Scientist: How does a small protein grip a surface where arginines stand among small hydrophobic side chains and exposed backbone? That is the problem posed by this site on an HTH marR-type domain-containing protein from Nocardiopsaceae.

The target sequence is: MTSGLDALFLRRVATRLDRGAAAAVRGRGLTVDQWRMLDLLAGSGPLPMAALCEELSLAGATATRVADRLVAGALAYRSIDDTDRRRVVLGASERGLEVREQLSGEVEQAQTQQIDTLDETDHGRLVRMLGPVAGRADTA

The starting minibinder, 66 residues long, is: SLEEYDREFRDYQDILYDLYLEFVRSGGFLDDDDDDDYEDDPAYRRFYRYYKRYKAFQFEYIAFRA

This is the structural model for those sequences.
Amino acid sequence: MTSGLDALFLRRVATRLDRGAAAAVRGRGLTVDQWRMLDLLAGSGPLPMAALCEELSLAGATATRVADRLVAGALAYRSIDDTDRRRVVLGASERGLEVREQLSGEVEQAQTQQIDTLDETDHGRLVRMLGPVAGRADTA
Amino acid sequence: SLEEYDREFRDYQDILYDLYLEFVRSGGFLDDDDDDDYEDDPAYRRFYRYYKRYKAFQFEYIAFRA
């Protein structure tokens, strides 16, 4: 028996969470990556594509397609960074912020249902233990 | 003027959102892969025709602000 924490194990957990999130956002015409990009923009404000790729762990071509889909649905827009006029950024539109607010609770609930064998305490412990592995810095 | 562009940009977004929702409500779905062929779907045609116009306007708007 192999020890439990490896890439395949984590991929299986992520896939289950993704299935929950996907089901929650499908009625609004979104994929899970489109939702994640929208959610990130709502929390952070406008970002250049390089930052979107990094934060979402997406290849550049994939991130561009996801962004294009959000723009097509009028949930995001492209504009110029006010502090660097050579830089194009993606931002959540007013409609995008509304959709994110409407869906965020449903997405959270749908994901939690996929791992409902964990209680709230264990869920919190996992997030704290895995946070540094998923990111570089202490998340605030 | 910049104010006229900003107002027109918001108007485009509102109309595009409504058309996109009509497409989704008709059973449409744009996943992250290659587009499926929706060319025979009237809701898709209305949405996509307007989306092309919006993209052209967005490009003009970015160039204006740059």

Colleague: Every structure here is computed, and effects on binding come from a model's scoring of the interface, not from measurement. The binder presents two helices and the loop between them. Each mutant is compared with the parent, meaning the best design so far.

Scientist: In the binder's second helix, F47 rests against target A72. What does F47W do?

Colleague: It ties with the parent in silico and is not kept. The tryptophan still touches A72 and adds a hydrogen bond to its backbone, which phenylalanine's ring cannot offer. Binder L30 loses its backbone hydrogen bond to target Q34, perhaps offsetting that gain.

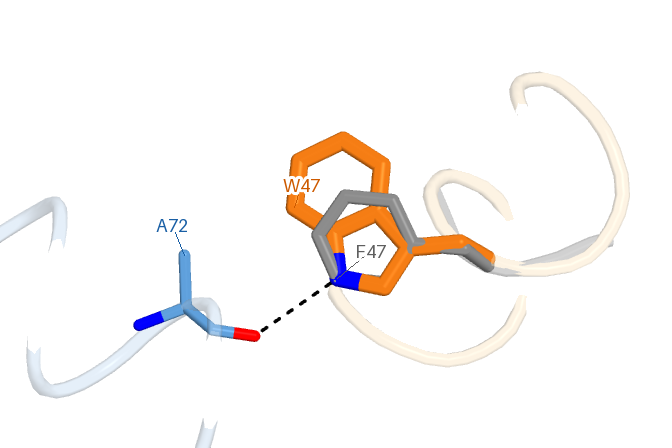
F47W is shown beside target A72, with the old side chain gray, the new one orange and the target blue. In every panel, a dashed line is a polar contact in that particular model; only those that persist from model to model count as bonds in the text.

Scientist: Further along that helix, Q58 touches target R78 and hydrogen-bonds to its backbone. How about Q58Y?

Colleague: That mutant underperforms in silico. No reliable bound arrangement emerges, so I can only suggest that tyrosine gives up the glutamine's hydrogen bond without enough packing in return.

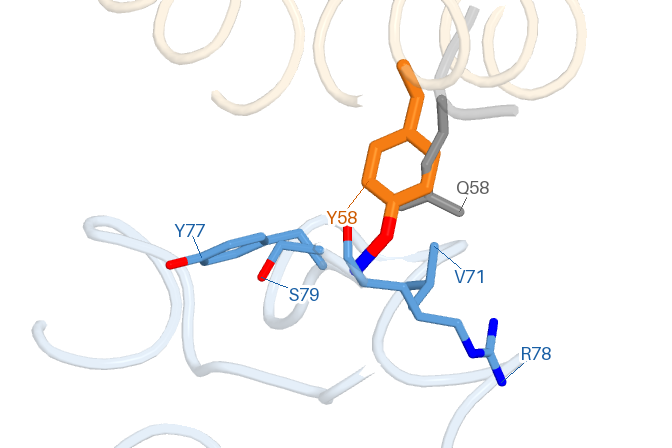
Q58Y is shown with target V71, Y77, R78 and S79.

Scientist: In the binder's loop, F29 covers target R26, G29, L30 and T31, and the backbone of D31 bonds to target R69. Binder D32 hydrogen-bonds to target T31 and Q34 and, through its backbone, to target R65. What about F29M+D31I+D32E?

Colleague: It is far inferior by the score, with no dependable placement on the target. Losing the ring or disturbing the hydrogen bonds could be responsible, but the substitutions cannot be separated.

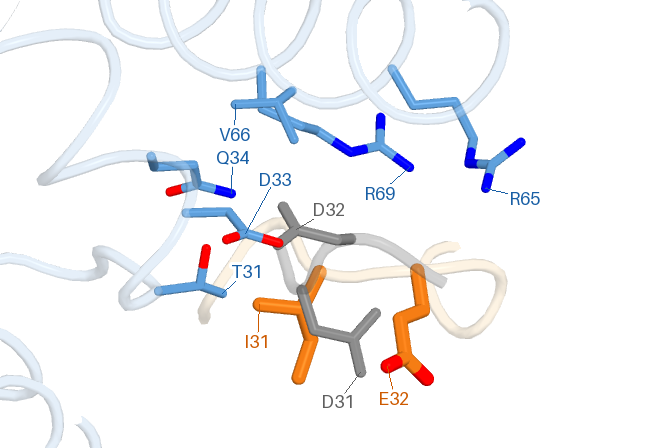
D32E and D31I appear with target residues including T31, Q34, R65 and R69.

Scientist: Y17, in the binder's first helix, lies against target L75, R95 and V99. And Y17W?

Colleague: It underperforms in silico, and its position on the target is uncertain. The larger double ring may fit poorly in the space that tyrosine occupies.

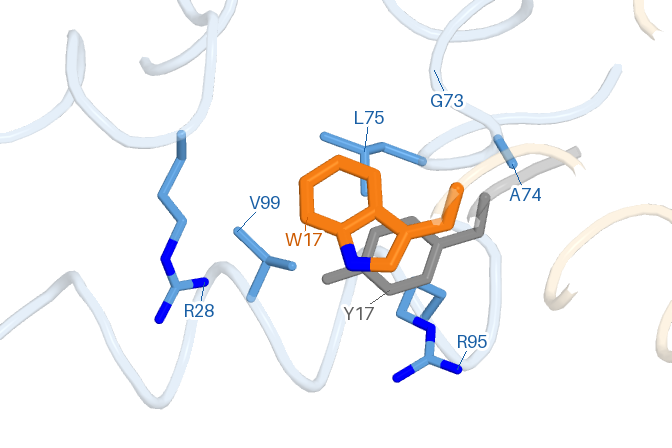
Y17W is drawn among target residues including L75, R95 and V99.

Scientist: Binder L30 leans on target R69, while its backbone bonds to target Q34. What happens with L30R?

Colleague: The mutant is inferior by the score. The arginine finds no lasting contact, and neighbouring F29 trades target R26, G29 and L30 for R69. A positive charge beside R69 is plausibly repelled, unsettling the loop.

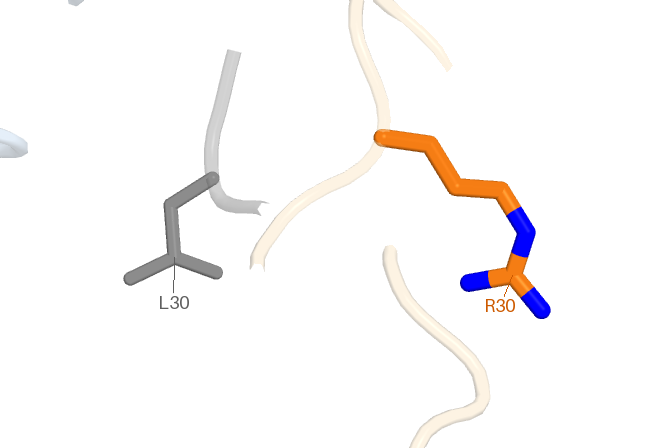
L30R is shown with the old binder laid onto the new pose and no target residue close enough to draw.

Scientist: Take Q13I+D33E+F47K. Binder Q13 grazes target A74, A76, Y77 and S93, the backbone of binder D33 bonds to target R69, and F47 meets target A72.

Colleague: This one underperforms badly in silico and yields no trustworthy complex. Lysine seems a poor replacement for a ring lying on alanine, although any of the three substitutions could contribute.

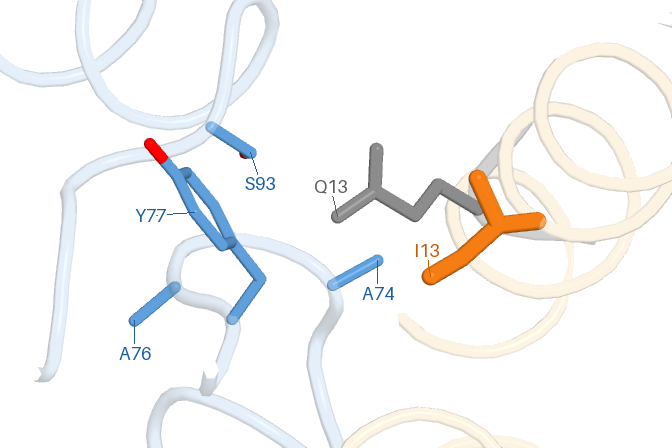
Q13I, with the mutant laid onto the parent's pose, is shown near target A74, A76, Y77 and S93.

Scientist: What about D32Y+D33N+D35E? Binder D32 and D33 make the hydrogen bonds we described, while D35 has no regular partner.

Colleague: By the score, it is inferior. E35 gains a salt bridge to target R69, but Y32 merely rests on target R65, N33 loses steady contact, and binder L30 loses its bond to target Q34. The new charge pair apparently cannot replace the hydrogen-bond network.

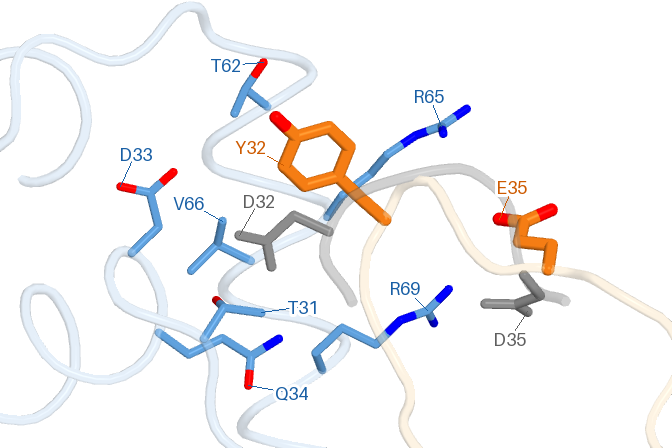
D32Y and D35E appear with target residues including T31, Q34, R65 and R69.

Scientist: And F29T alone, at the ring spanning target R26, G29, L30 and T31?

Colleague: It underperforms by a wide margin in silico, without a well-defined bound position. A short, branched threonine probably cannot cover the surface that the ring does.

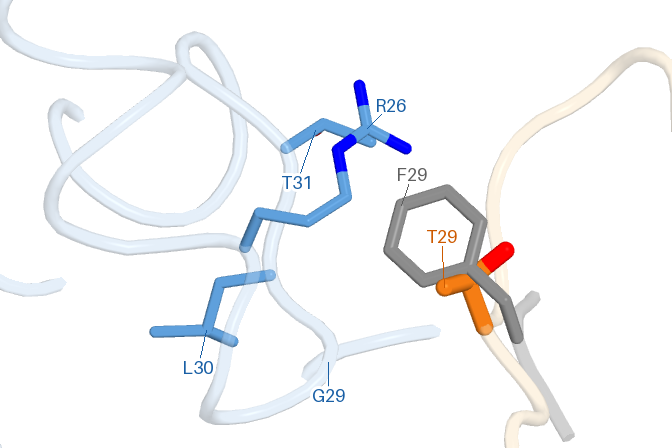
F29T is shown with target R26, G29, L30 and T31.

Scientist: Y17R+L30R+Y51I changes the tyrosine beside target L75, R95 and V99, the leucine on target R69, and a second-helix tyrosine on target V71 and A72. How does it fare?

Colleague: It is inferior by the score, and its contacts cannot be assigned reliably. Both new arginines replace residues touching target arginines, so repulsion is plausible, though not isolated here.

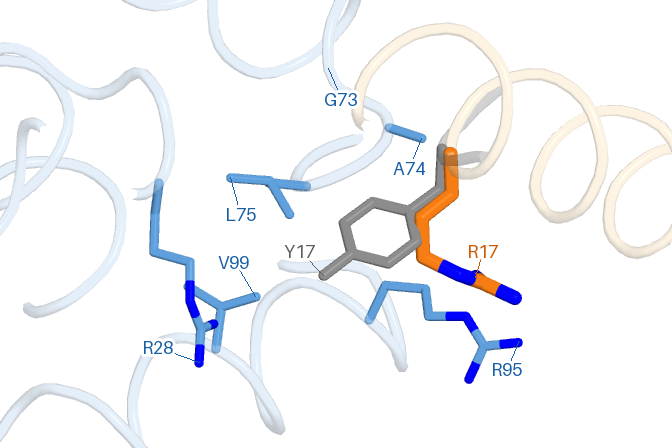
Y17R, with the mutant laid onto the parent's pose, appears near target residues including L75, R95 and V99.

Scientist: Y48, in the binder's second helix, has no consistent contact with the target. What does Y48M do?

Colleague: It outperforms the starting design in silico and becomes the parent. Methionine makes no consistent contact either, so the contacts do not explain the gain.

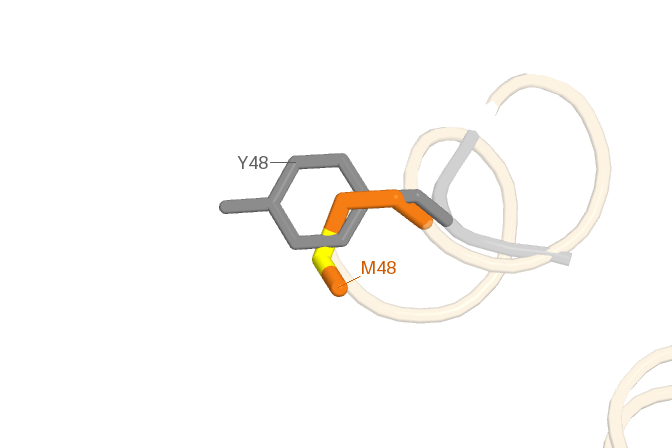
Y48M is shown with no target residue close enough to draw.

Scientist: In the binder's first helix, L16 sits against target A72 and A74. How about L16A?

Colleague: That mutant is far inferior by the score and has no clear docking position. Alanine is probably too short to reach those small residues, and the leucine may also support the binder's own fold.

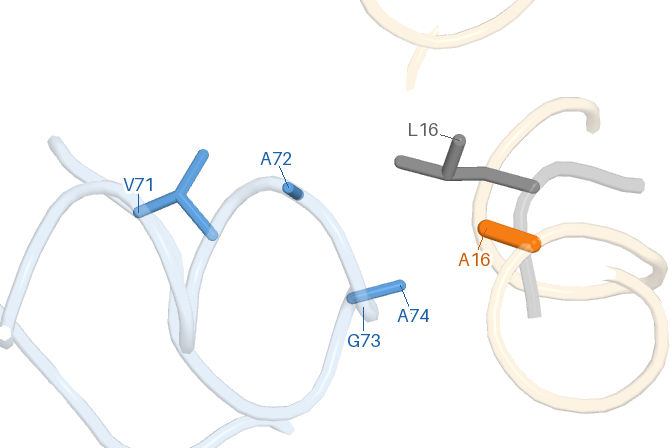
L16A is drawn with target V71, A72, G73 and A74.

Scientist: And Y50A, at a second-helix position with no stable target contact?

Colleague: It is about level with the parent by the score, so Y50 stays. Alanine does not engage the target either, suggesting that this ring matters little to the interface.

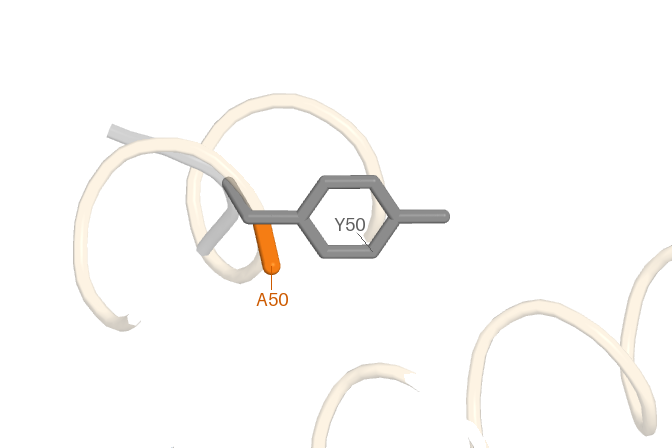
Y50A is shown with no target residue within drawing range.

Scientist: Binder D32 still bonds to target T31, Q34 and R65, and now touches V66. It also sits near the like charge of target D33. What about D32P?

Colleague: In silico it underperforms heavily. Proline touches target T31, Q34, R65, V66 and R69 and keeps the backbone bond to R65, but the bonds to T31 and Q34 vanish. Binder L30 and D31 lose their backbone bonds too. Broader packing and relief of charge repulsion seem not to repay those polar contacts.

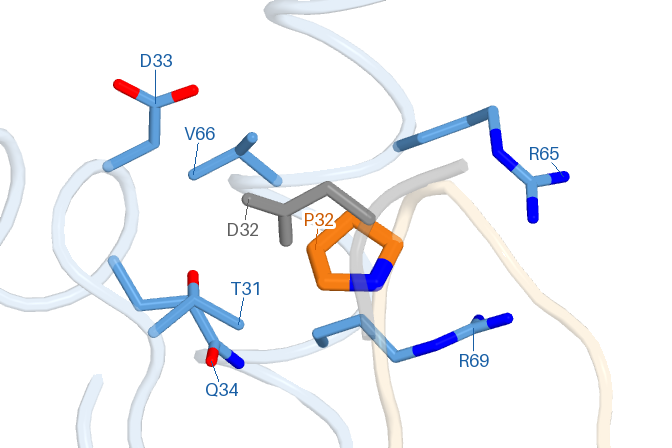
D32P appears with target T31, D33, Q34, R65, V66 and R69.

Scientist: With M48 in the parent, F47 still rests on target A72. What does F47W do here?

Colleague: It is far superior by the score and is carried forward. W47 again touches A72 and bonds to its backbone. Binder Q13 gains contact with target A74, while binder L30 and R65 lose bonds to target Q34 and S79, respectively. Only Y48M distinguishes this from the earlier tie, so the neighbouring methionine may let tryptophan settle more favorably.

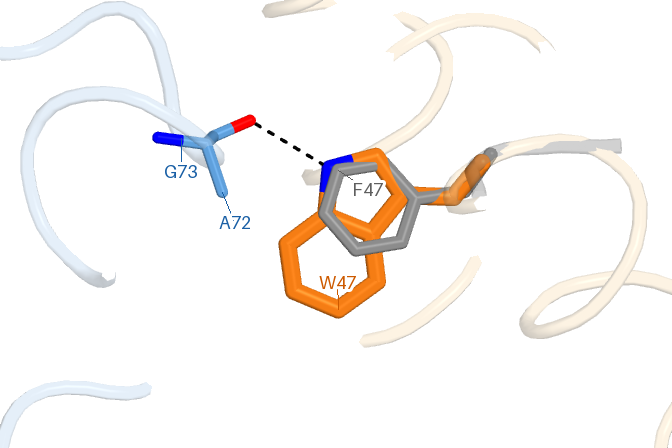
F47W is shown beside target A72 and G73.

Scientist: Consider Y20F+Q58W+I62L. In the first helix, Y20 bonds to the backbone of target R28 and G29 and touches G73. In the second, Q58 now only brushes target V71 and R78, and I62 lies on target R78 and I80.

Colleague: The combination outperforms in silico and becomes the parent. F20 lies on target G29 and G73, W58 covers R78, S79 and V88, and L62 meets I80, as binder Y61 and R65 now do. Binder F9, Q13 and L16 lose some packing. Glycines leave room for a flat ring, and tryptophan may cover the target's strands as Y58 could not in the starting design, but no single substitution can take the credit.

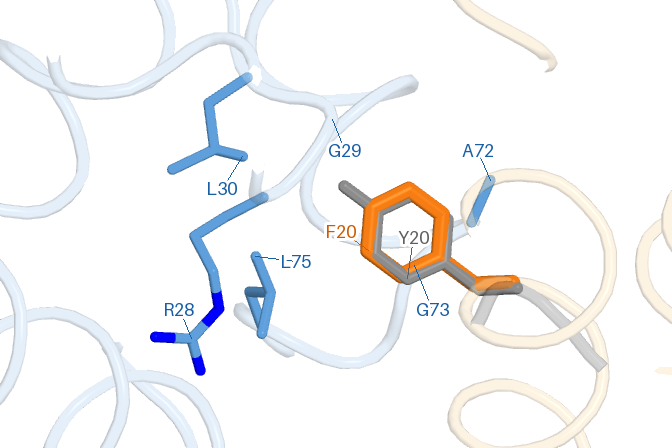
Y20F is drawn with target residues including R28, G29 and G73.

Scientist: In the binder's loop, D31 now only skims target T31 and R69. What about D31L?

Colleague: It is inferior by the score. The leucine hardly reaches T31. Binder L30 gains contacts with target G29 and Q34, but D32 lets go of target T31, and F20 of target G29. The aspartate may help set the loop's shape.

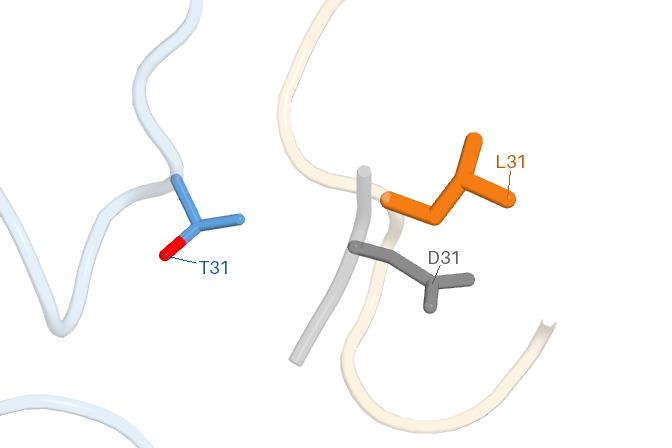
D31L is shown near target T31.

Scientist: How does Q13Y+F20N+W47L fare? Q13 lightly touches target A74 and Y77, F20 covers the two glycines, and W47 bonds to target A72.

Colleague: It underperforms severely in silico. Y13 settles against A74 and Y77, but N20 retains only G73, L47 scarcely reaches A72, and binder Y17 loses target L75. New hydrogen bonds elsewhere, to target Q34 and D68, apparently cannot compensate, though the blame cannot be divided among the substitutions.

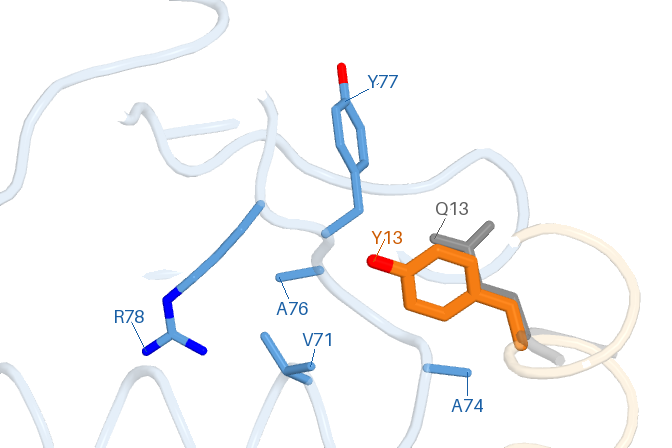
Q13Y appears with target residues including A74 and Y77.

Scientist: And D32P in this parent, where the aspartate still bonds to target T31, Q34 and R65?

Colleague: The mutant is inferior by the score. Proline only grazes target Q34 and R69, while binder F20 loses target G29 and binder L30 loses target R69. As before, the missing hydrogen bonds and a constrained backbone are likely causes.

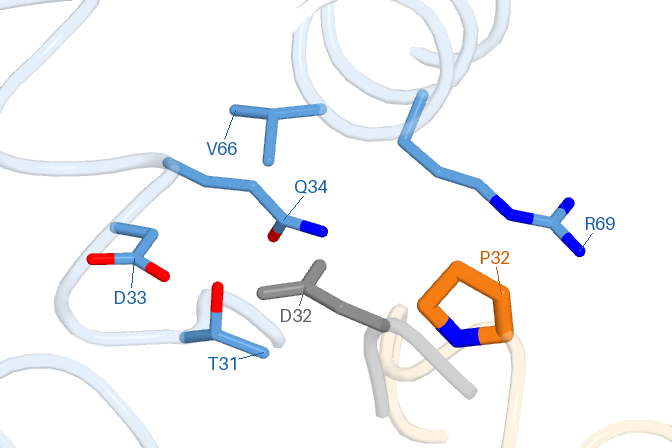
D32P is drawn with target T31, D33, Q34, V66 and R69.

Scientist: What about L16V+F20I+F29Y? L16 now just brushes target V71, A72 and A74, F20 covers target G29 and G73, and F29 spans target R26, G29, L30 and T31.

Colleague: By the score it is far inferior. V16 grazes A74, I20 loses G29, and Y29 loses target L30. Binder Y5 and F9 gain contacts, but Y17 loses target L75 and Y61 loses target I80. Side chains branched near the backbone may seat the first helix differently, though the added hydroxyl could also matter.

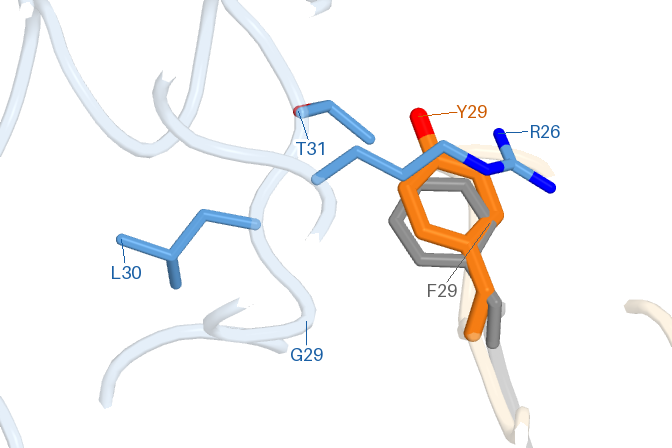
F29Y is shown with target R26, G29, L30 and T31.

Scientist: Which design comes out best overall?

Colleague: The one carrying Y20F+F47W+Y48M+Q58W+I62L. It far outperforms the start in silico, and its interface is predicted with confidence.

Its sequence is: SLEEYDREFRDYQDILYDLFLEFVRSGGFLDDDDDDDYEDDPAYRRWMRYYKRYKAFWFEYLAFRA

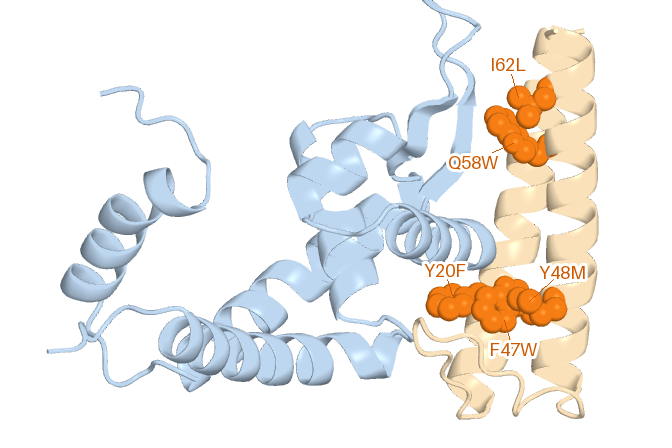
The whole final complex is shown with the target pale blue, the binder pale orange and the side chains that differ from the start as orange spheres.

Scientist: So what does this target want from a binder?

Colleague: The predictions favor aromatic and aliphatic side chains on both helices. On the first, that means Y17 against target L75 and R95, F20 over target G29 and G73, and leucine retained at 16. On the second, it means W47 bonding to the backbone of target A72, with M48 beside it, and Y51 and Y54 on target V71. W58, Y61 and L62 cover the target's strands around R78 and I80, although F20, W58 and L62 are supported only as a group.

In the binder's loop, the predictions favor phenylalanine at 29, leucine at 30 and aspartates at 31 and 32, with D32 hydrogen-bonding to target T31 and Q34. They disfavor shrinking L16 or F29, enlarging Y17, placing arginine against the target's arginines, and trading the loop's hydrogen bonds for hydrophobic contact.